# Mutating a minibinder against an HPt domain-containing protein

The target is an HPt domain-containing protein.

Target sequence: MSVHLDYSVLSTLQEVMEDEYPTLLDVFFKDSEQRLSQMRLALEPHGPDLETLSLNAHSFKGSSSNMGALRLSELCRELEERARQQQSAGLEELIGRIASEYATIRRLFDAERQFFVS

Starting binder sequence: GPALRQVDKDAKTLQKRAKKADGNPADRKEIKRLLKLSFRLIRRLKKGGLTDEQFTVVIRATNFLLTAIDLIISNIEKAAAQ

Co-folded model of the target and the binder:
């Protein structure tokens, strides 16, 4: 079973950033939700915009990894690879899995955030 | 090391670009806030005392912040070119 969040990564960020840790989370949430929005928009009726999917998947893979969101990062890696190889089948389902995983980690971060009221 | 030198250089370059771009007040405030946080992380990295793993985590977080700043500045620059 894969771990949703790498808590050794998060513990380091919390220790170093202290009261600024919520700011980092807000940056990540804003970036993530924009990436998801762009991925959904790329699913055009006449065929997906594979370049947009690849670019957003690459970026989201990186930011997810930086925040210890291991499963989310792996899903983004898969989307990036499929888009780069022009494999357009099943992209909507994969983007749905990415959105579902993000929702899970968002809830975990929101619960954790309760202890960093700023 | 070379990673720390790179993020330090990148942050300073972004700071100069932000000043030149002259975005609206909301963008300027957000850029200033994120740059302040980025430089705080860079100072922590320069201080030492982190394990190699912890150092990598903080470098990656710093790069993530700089990427977010770069995006804001790039959008300002694109709008000004229209």
């Amino acid at each position: 079973m894969s771990v949703h969040l790498d808590y050794s990564v998060l513990s380091t960020l919390q220790e170093v950033m202290e009261d600024e840790y919520p700011t980092l989370l807000d940056v990540f949430f804003k970036d993530s939700e924009q990436r998801l929005s762009q991925m959904r928009l790329a699913l055009e009726p006449h065929g997906p915009d594979l370049e947009t999917l690849s670019l957003n998947a690459h970026s989201f893979k990186g930011s997810s990894s930086n925040m210890g969101a291991l499963r989310l990062s792996e899903l983004c890696r898969e989307l990036e690879e499929r888009a780069r190889q022009q494999q357009s089948a099943g992209l909507e389902e994969l983007i749905g899995r990415i959105a579902s995983e993000y929702a899970t980690i968002r809830r975990l971060f929101d619960a954790e955030r309760q202890f960093f009221v700023s | 090391g070379p990673a720390l030198r790179q993020v330090d250089k990148d942050a300073k370059t972004l700071q100069k670009r932000a000043k030149k771009a002259d975005g609206n007040p909301a963008d300027r405030k957000e850029i200033k806030r994120l740059l302040k946080l980025s430089f705080r992380l860079i100072r922590r990295l320069k201080k030492g005392g982190l394990t190699d793993e912890q150092f990598t985590v903080v470098i990656r977080a710093t790069n993530f912040l700089l990427t977010a700043i770069d995006l804001i500045i790039s959008n300002i620059e694109k709008a000004a070119a229209q």

Nothing here is measured in a laboratory: the structures and the effects on binding are all computed predictions.

## Step 1: Arg44Met

Problem: The starting design is the first reference. Its Arg44, on helix 2, rests against target Val16. What does the mutation Arg44Met do?

Solution: It is expected to hurt, so the reference keeps arginine. Met44 still lies against target Val16, and binder Leu34 gains a contact with target Val27. These contacts do not explain the setback.

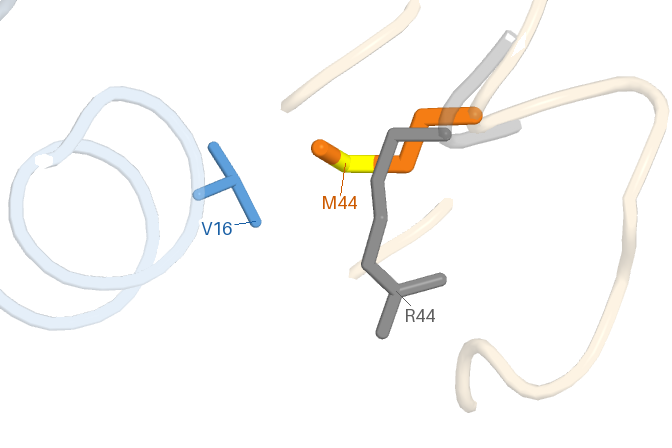
Arg44Met beside target Val16, with the old side chain in gray, the new one in orange and target residues in blue. Each close-up shows one of several predicted models, with close polar atoms joined by dashes; the description keeps to bonds found in a majority of the models.

## Step 2: Arg40Ile

Problem: Binder Arg40, on helix 2, forms salt bridges with target Glu18 and Asp19. How does Arg40Ile fare?

Solution: The variant is expected to be a stronger binder and becomes the reference. Ile40 sits against target Met17 and Glu20. New salt bridges join binder Glu30 to target Lys30 and binder Lys36 to target Glu20, and binder Leu34 meets target Val27. Meanwhile, binder Val58 and Phe64 lose touch with target Val16 and Leu24, respectively. Nonpolar packing on the methionine, together with the new charge pairs, probably outweighs what is lost.

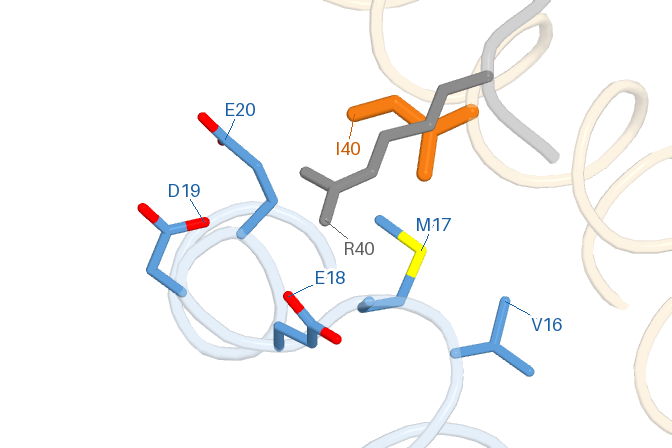
Arg40Ile with target Val16, Met17, Glu18, Asp19 and Glu20.

## Step 3: Ser38Thr

Problem: Ser38, on binder helix 2, has no lasting contact with the target. Does Ser38Thr make a difference?

Solution: Predicted binding is about the same, and the reference stands. Thr38 finds no steady partner either, which may be why its extra methyl group matters little. Binder Leu41 loses a contact with target Val16 at no evident cost.

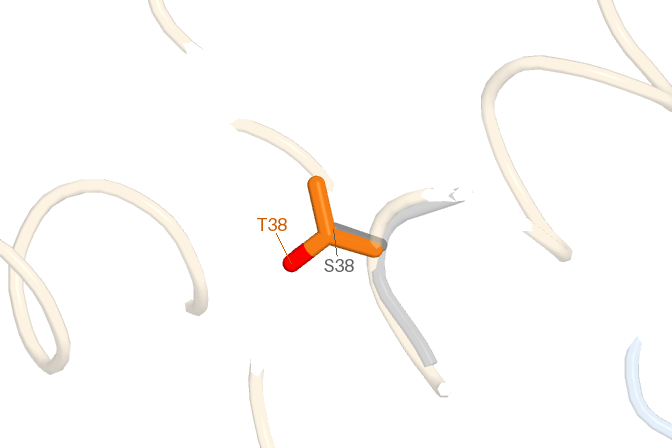
Ser38Thr, with no target residue near enough to be drawn.

## Step 4: Arg60Ser

Problem: Binder Arg60, on helix 3, lies against target Asn66 and makes a backbone hydrogen bond to it. What follows from Arg60Ser?

Solution: The mutation is expected to be neutral and is not kept. Ser60 preserves both interactions, while binder Leu41 parts from target Val16. A backbone hydrogen bond needs no particular side chain, so arginine's length and charge seem dispensable here.

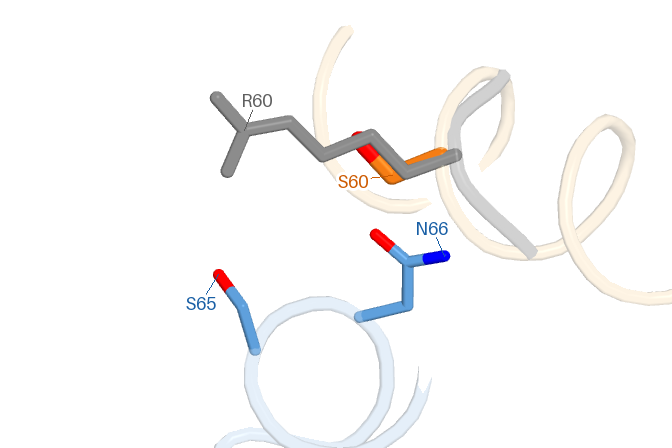
Arg60Ser next to target Ser65 and Asn66.

## Step 5: Phe64Val

Problem: Phe64, on binder helix 3, touches target Val27, Phe28, Asp31 and Ser63. What happens with Phe64Val?

Solution: This mutation is expected to help, and it joins Arg40Ile in the reference. The binder shifts on the target, and Val64 settles against target Leu24, Phe28 and Met67. Binder Arg44 now hydrogen-bonds to the backbone of target Val16, and binder Glu53 both touches and hydrogen-bonds to target Thr12. Binder Glu30, Arg33 and Leu34 lose their respective contacts with target Lys30, Thr23 and Val27. A compact aliphatic side chain likely fits this hydrophobic patch better than a bulky ring does, letting the helix seat differently.

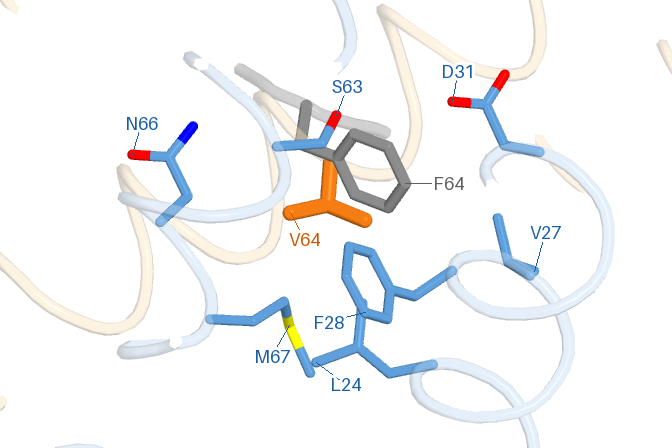
Phe64Val among target Leu24, Val27, Phe28, Asp31, Ser63, Asn66 and Met67.

## Step 6: Lys16Ala

Problem: Binder Lys16 sits on helix 1 without a steady target partner. What is the effect of Lys16Ala?

Solution: Little change in binding is expected, and lysine stays. Ala16 makes no lasting contact either, so the lost charge is presumably too far from the interface to matter.

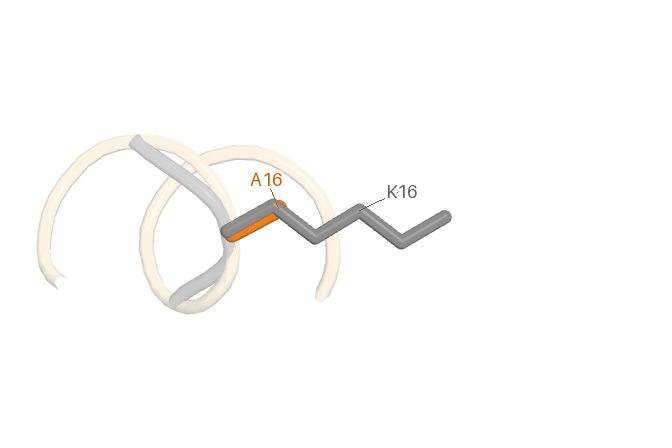
Lys16Ala, with no target residue within drawing range.

## Step 7: Gln54Arg

Problem: Gln54, on binder helix 3, hydrogen-bonds to target Glu15 and leans on target Val16. How does Gln54Arg compare?

Solution: It is expected to bind about as well as the reference, which is retained. Arg54 forms a salt bridge with target Glu15 and still touches Val16, while binder Leu34 regains target Val27. Water competes for exposed charges, which may leave this salt bridge worth no more than the hydrogen bond it replaces.

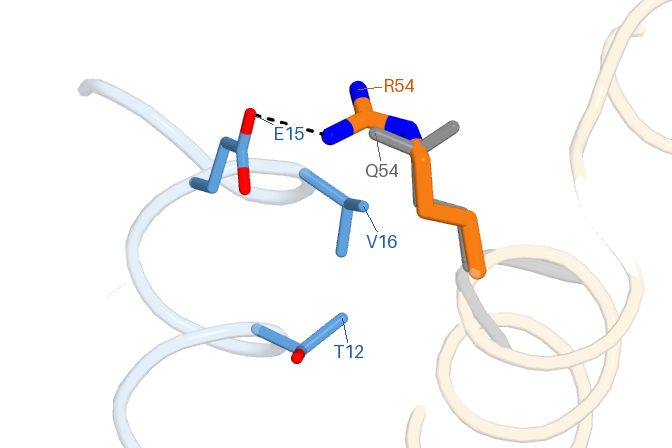
Gln54Arg with target Thr12, Glu15 and Val16.

## Step 8: Val64Ile

Problem: Binder Val64 nestles against target Leu24, Phe28 and Met67. What comes of adding a carbon through Val64Ile?

Solution: The mutation is expected neither to help nor to hurt, so valine remains. Ile64 touches target Leu24, Asn66 and Met67, and binder Leu71 picks up target Asp31. The patch apparently accepts either branched aliphatic residue, with the new contacts offsetting the one lost to target Phe28.

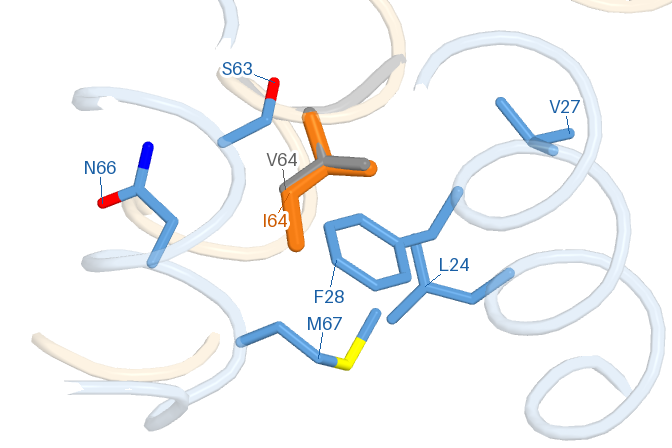
Val64Ile among target Leu24, Val27, Phe28, Ser63, Asn66 and Met67.

## Step 9: Val64Lys

Problem: In the reference, binder Val64 still meets target Leu24, Phe28 and Met67. What does Val64Lys do?

Solution: The variant is expected to be a far weaker binder and is set aside. It cannot be placed reliably on the target, so no new contacts can be described. The likely cause is that lysine's charged amine would have to shed its water among nonpolar side chains that offer it nothing in return.

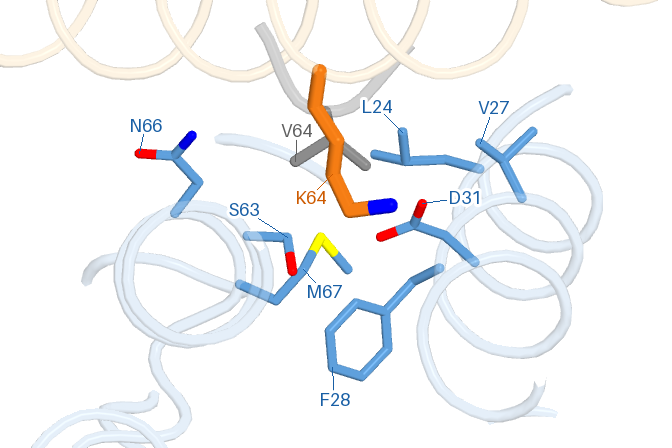
Val64Lys with target Leu24, Val27, Phe28, Asp31, Ser63, Asn66 and Met67.

## Step 10: Val58Tyr

Problem: Val58, on binder helix 3, is in contact with target Val16. How does the design respond to Val58Tyr?

Solution: Expected binding holds level, and the reference is unchanged. Tyr58 lies against target Val16 and hydrogen-bonds to its backbone, while binder Arg44 loses its own bond to that backbone. One hydrogen bond seems simply to replace the other.

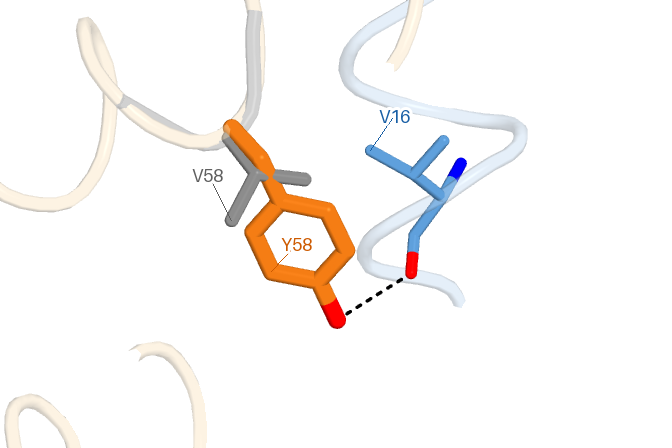
Val58Tyr beside target Val16.

## Step 11: Gln54Val

Problem: Binder Gln54 has a hydrogen bond to target Glu15 and rests on target Val16. What about Gln54Val?

Solution: No clear change in binding is expected, so glutamine stays. Val54 only grazes target Thr12 and Val16. Binder Leu34 and Val64 gain contacts with target Val27 and Asn66, respectively, and binder Glu53 stops packing against target Thr12. With glutamine, arginine and valine faring alike, position 54 probably contributes little.

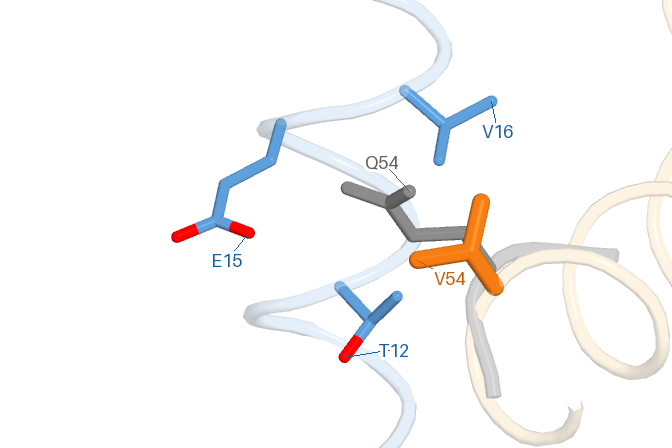
Gln54Val near target Thr12, Glu15 and Val16.

## Step 12: Glu53Thr

Problem: Glu53, on binder helix 3, sits against target Thr12 and hydrogen-bonds to it. Does Glu53Thr alter the prediction?

Solution: Hardly: it is expected to be a comparable binder and is not carried forward. The shorter Thr53 just brushes target Thr12. The lost hydrogen bond may be one that water replaces easily.

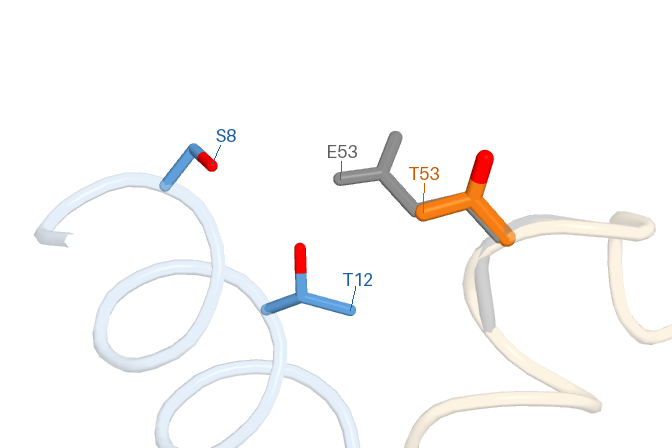
Glu53Thr with target Ser8 and Thr12.

## Step 13: Asn63Gln

Problem: Binder Asn63, on helix 3, makes only glancing contact with target Asn66. What results from Asn63Gln?

Solution: The expected effect is neutral, and the reference keeps asparagine. The longer Gln63 reaches target Asn66 with a hydrogen bond. The cost of ordering a flexible side chain and removing its water may cancel the gain.

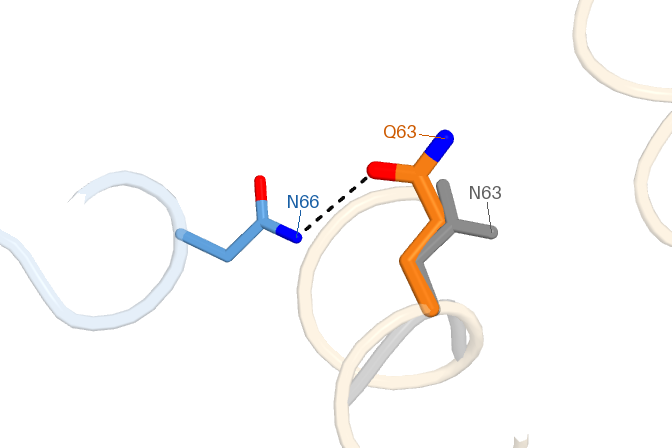
Asn63Gln beside target Asn66.

## Step 14: Arg44Met

Problem: In the present reference, binder Arg44 hydrogen-bonds to the backbone of target Val16. What does Arg44Met do on top of Arg40Ile + Phe64Val?

Solution: This time it is expected to leave binding about the same, and arginine is retained. Met44 cannot donate that hydrogen bond and scarcely reaches target Val16. Binder Leu37 gains target Thr23, while binder Glu53 loses its packing against target Thr12. The contrast with step 1 suggests that the effect depends on the rest of the binder, though the contacts do not show how.

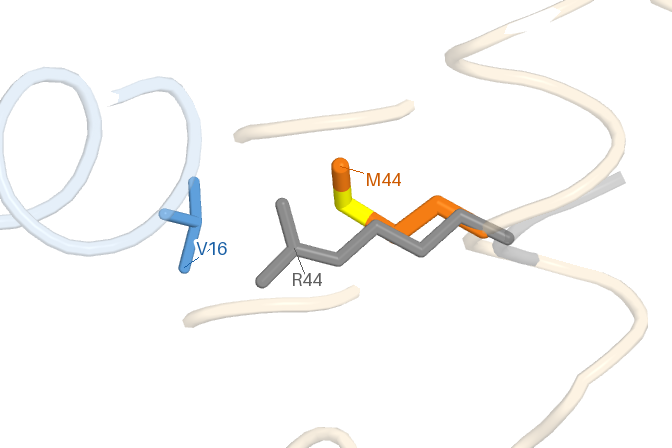
Arg44Met next to target Val16.

## Step 15: Asp70Glu

Problem: Asp70, on binder helix 3, has no persistent target contact. How does Asp70Glu perform?

Solution: It is expected to bind much like the reference and is not adopted. Glu70 comes just within reach of target Arg35. The charges are complementary, but the encounter is probably too slight to count.

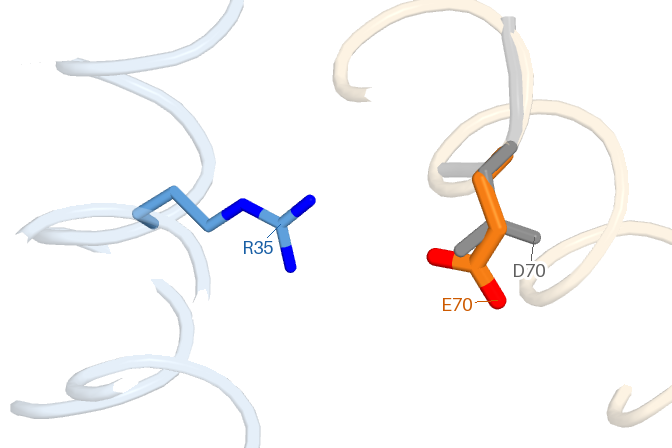
Asp70Glu near target Arg35.

## Step 16: Ala61Tyr

Problem: Binder Ala61, on helix 3, lies against target Leu24. What is the outcome of Ala61Tyr?

Solution: It is expected to hurt severely, so alanine stays. The prediction yields no trustworthy bound arrangement from which to read contacts. Position 61 lies between binder Val57 and Val64 on the helix face that meets the target, and a tyrosine ring there probably wedges the two proteins apart.

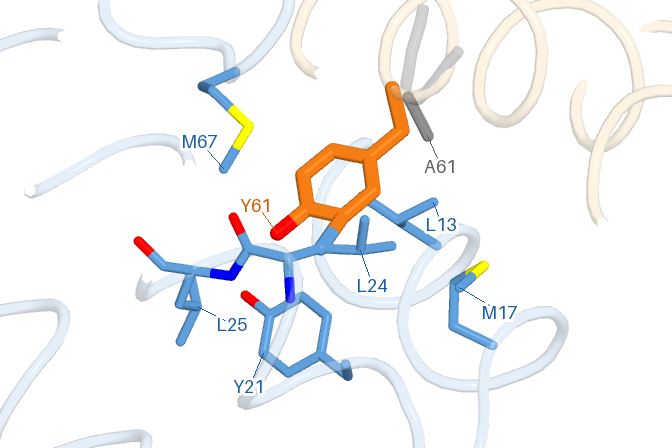
Ala61Tyr among target Leu13, Met17, Tyr21, Leu24, Leu25 and Met67.

## Step 17: Asn75Gln

Problem: Asn75, on binder helix 3, lightly brushes target Gln34 and Gln38. What does Asn75Gln change?

Solution: Predicted binding is essentially unchanged, and the reference stands. Gln75 makes the same faint contacts, and binder Glu53 loses its packing against target Thr12. Extra length seems to add nothing at this edge of the interface.

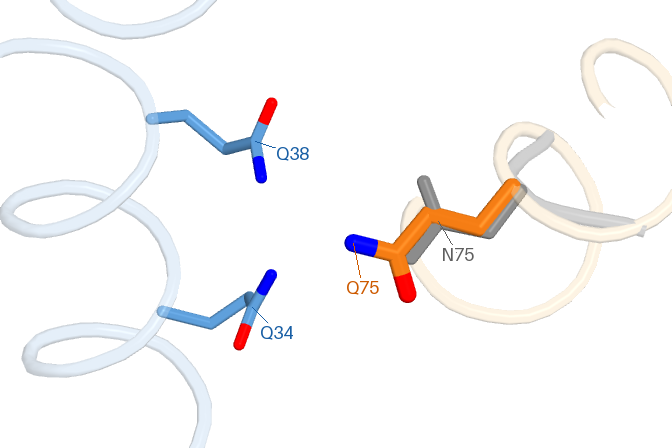
Asn75Gln with target Gln34 and Gln38.

## The best design and what the predictions favor

The highest-ranked variant is Arg40Ile + Phe64Val, the reference since step 5. It is expected to be a far stronger binder than the starting design, and its interface is predicted with confidence.

Final binder sequence: GPALRQVDKDAKTLQKRAKKADGNPADRKEIKRLLKLSFILIRRLKKGGLTDEQFTVVIRATNVLLTAIDLIISNIEKAAAQ

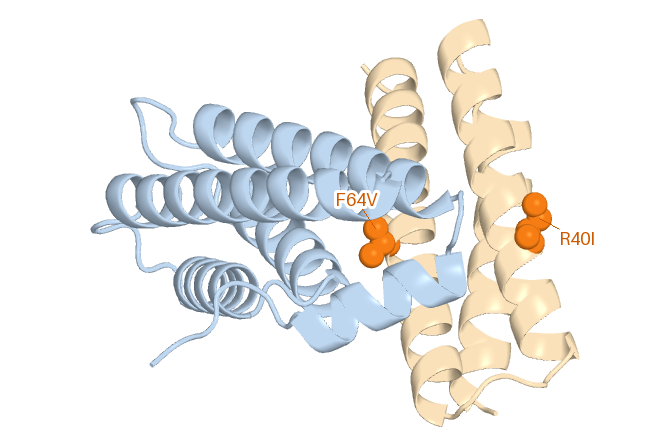
The whole final complex, with the target in pale blue, the binder in pale orange and the side chains of Arg40Ile + Phe64Val as orange spheres.

The predictions favor a closely fitting nonpolar face on binder helix 3. Val57 and Val58 cover target Thr12, Leu13 and Val16, while binder Ala61, Val64 and Leu65 cover target Leu24, Val27, Phe28 and Met67. Binder Ala68 and Leu71 extend this face to target Asp31, Gln34 and Arg35. Of the residues tried, valine or isoleucine suits position 64 best, and the small alanine suits position 61.

On binder helix 2, Leu37 and Leu41 meet target Glu20 and Met17. Isoleucine is favored over arginine at position 40, although it is not among the main contacts of the final complex. Arginine is the safer choice at 44, since methionine is expected to hurt in one setting and be neutral in another.

Binder positions 53, 54, 58, 60 and 63 tolerate the substitutions tried, and new hydrogen bonds or salt bridges among them bring no predicted gain. What the predictions most disfavor is a lysine's charge at position 64 or a tyrosine's bulk at position 61, both in the middle of the nonpolar face.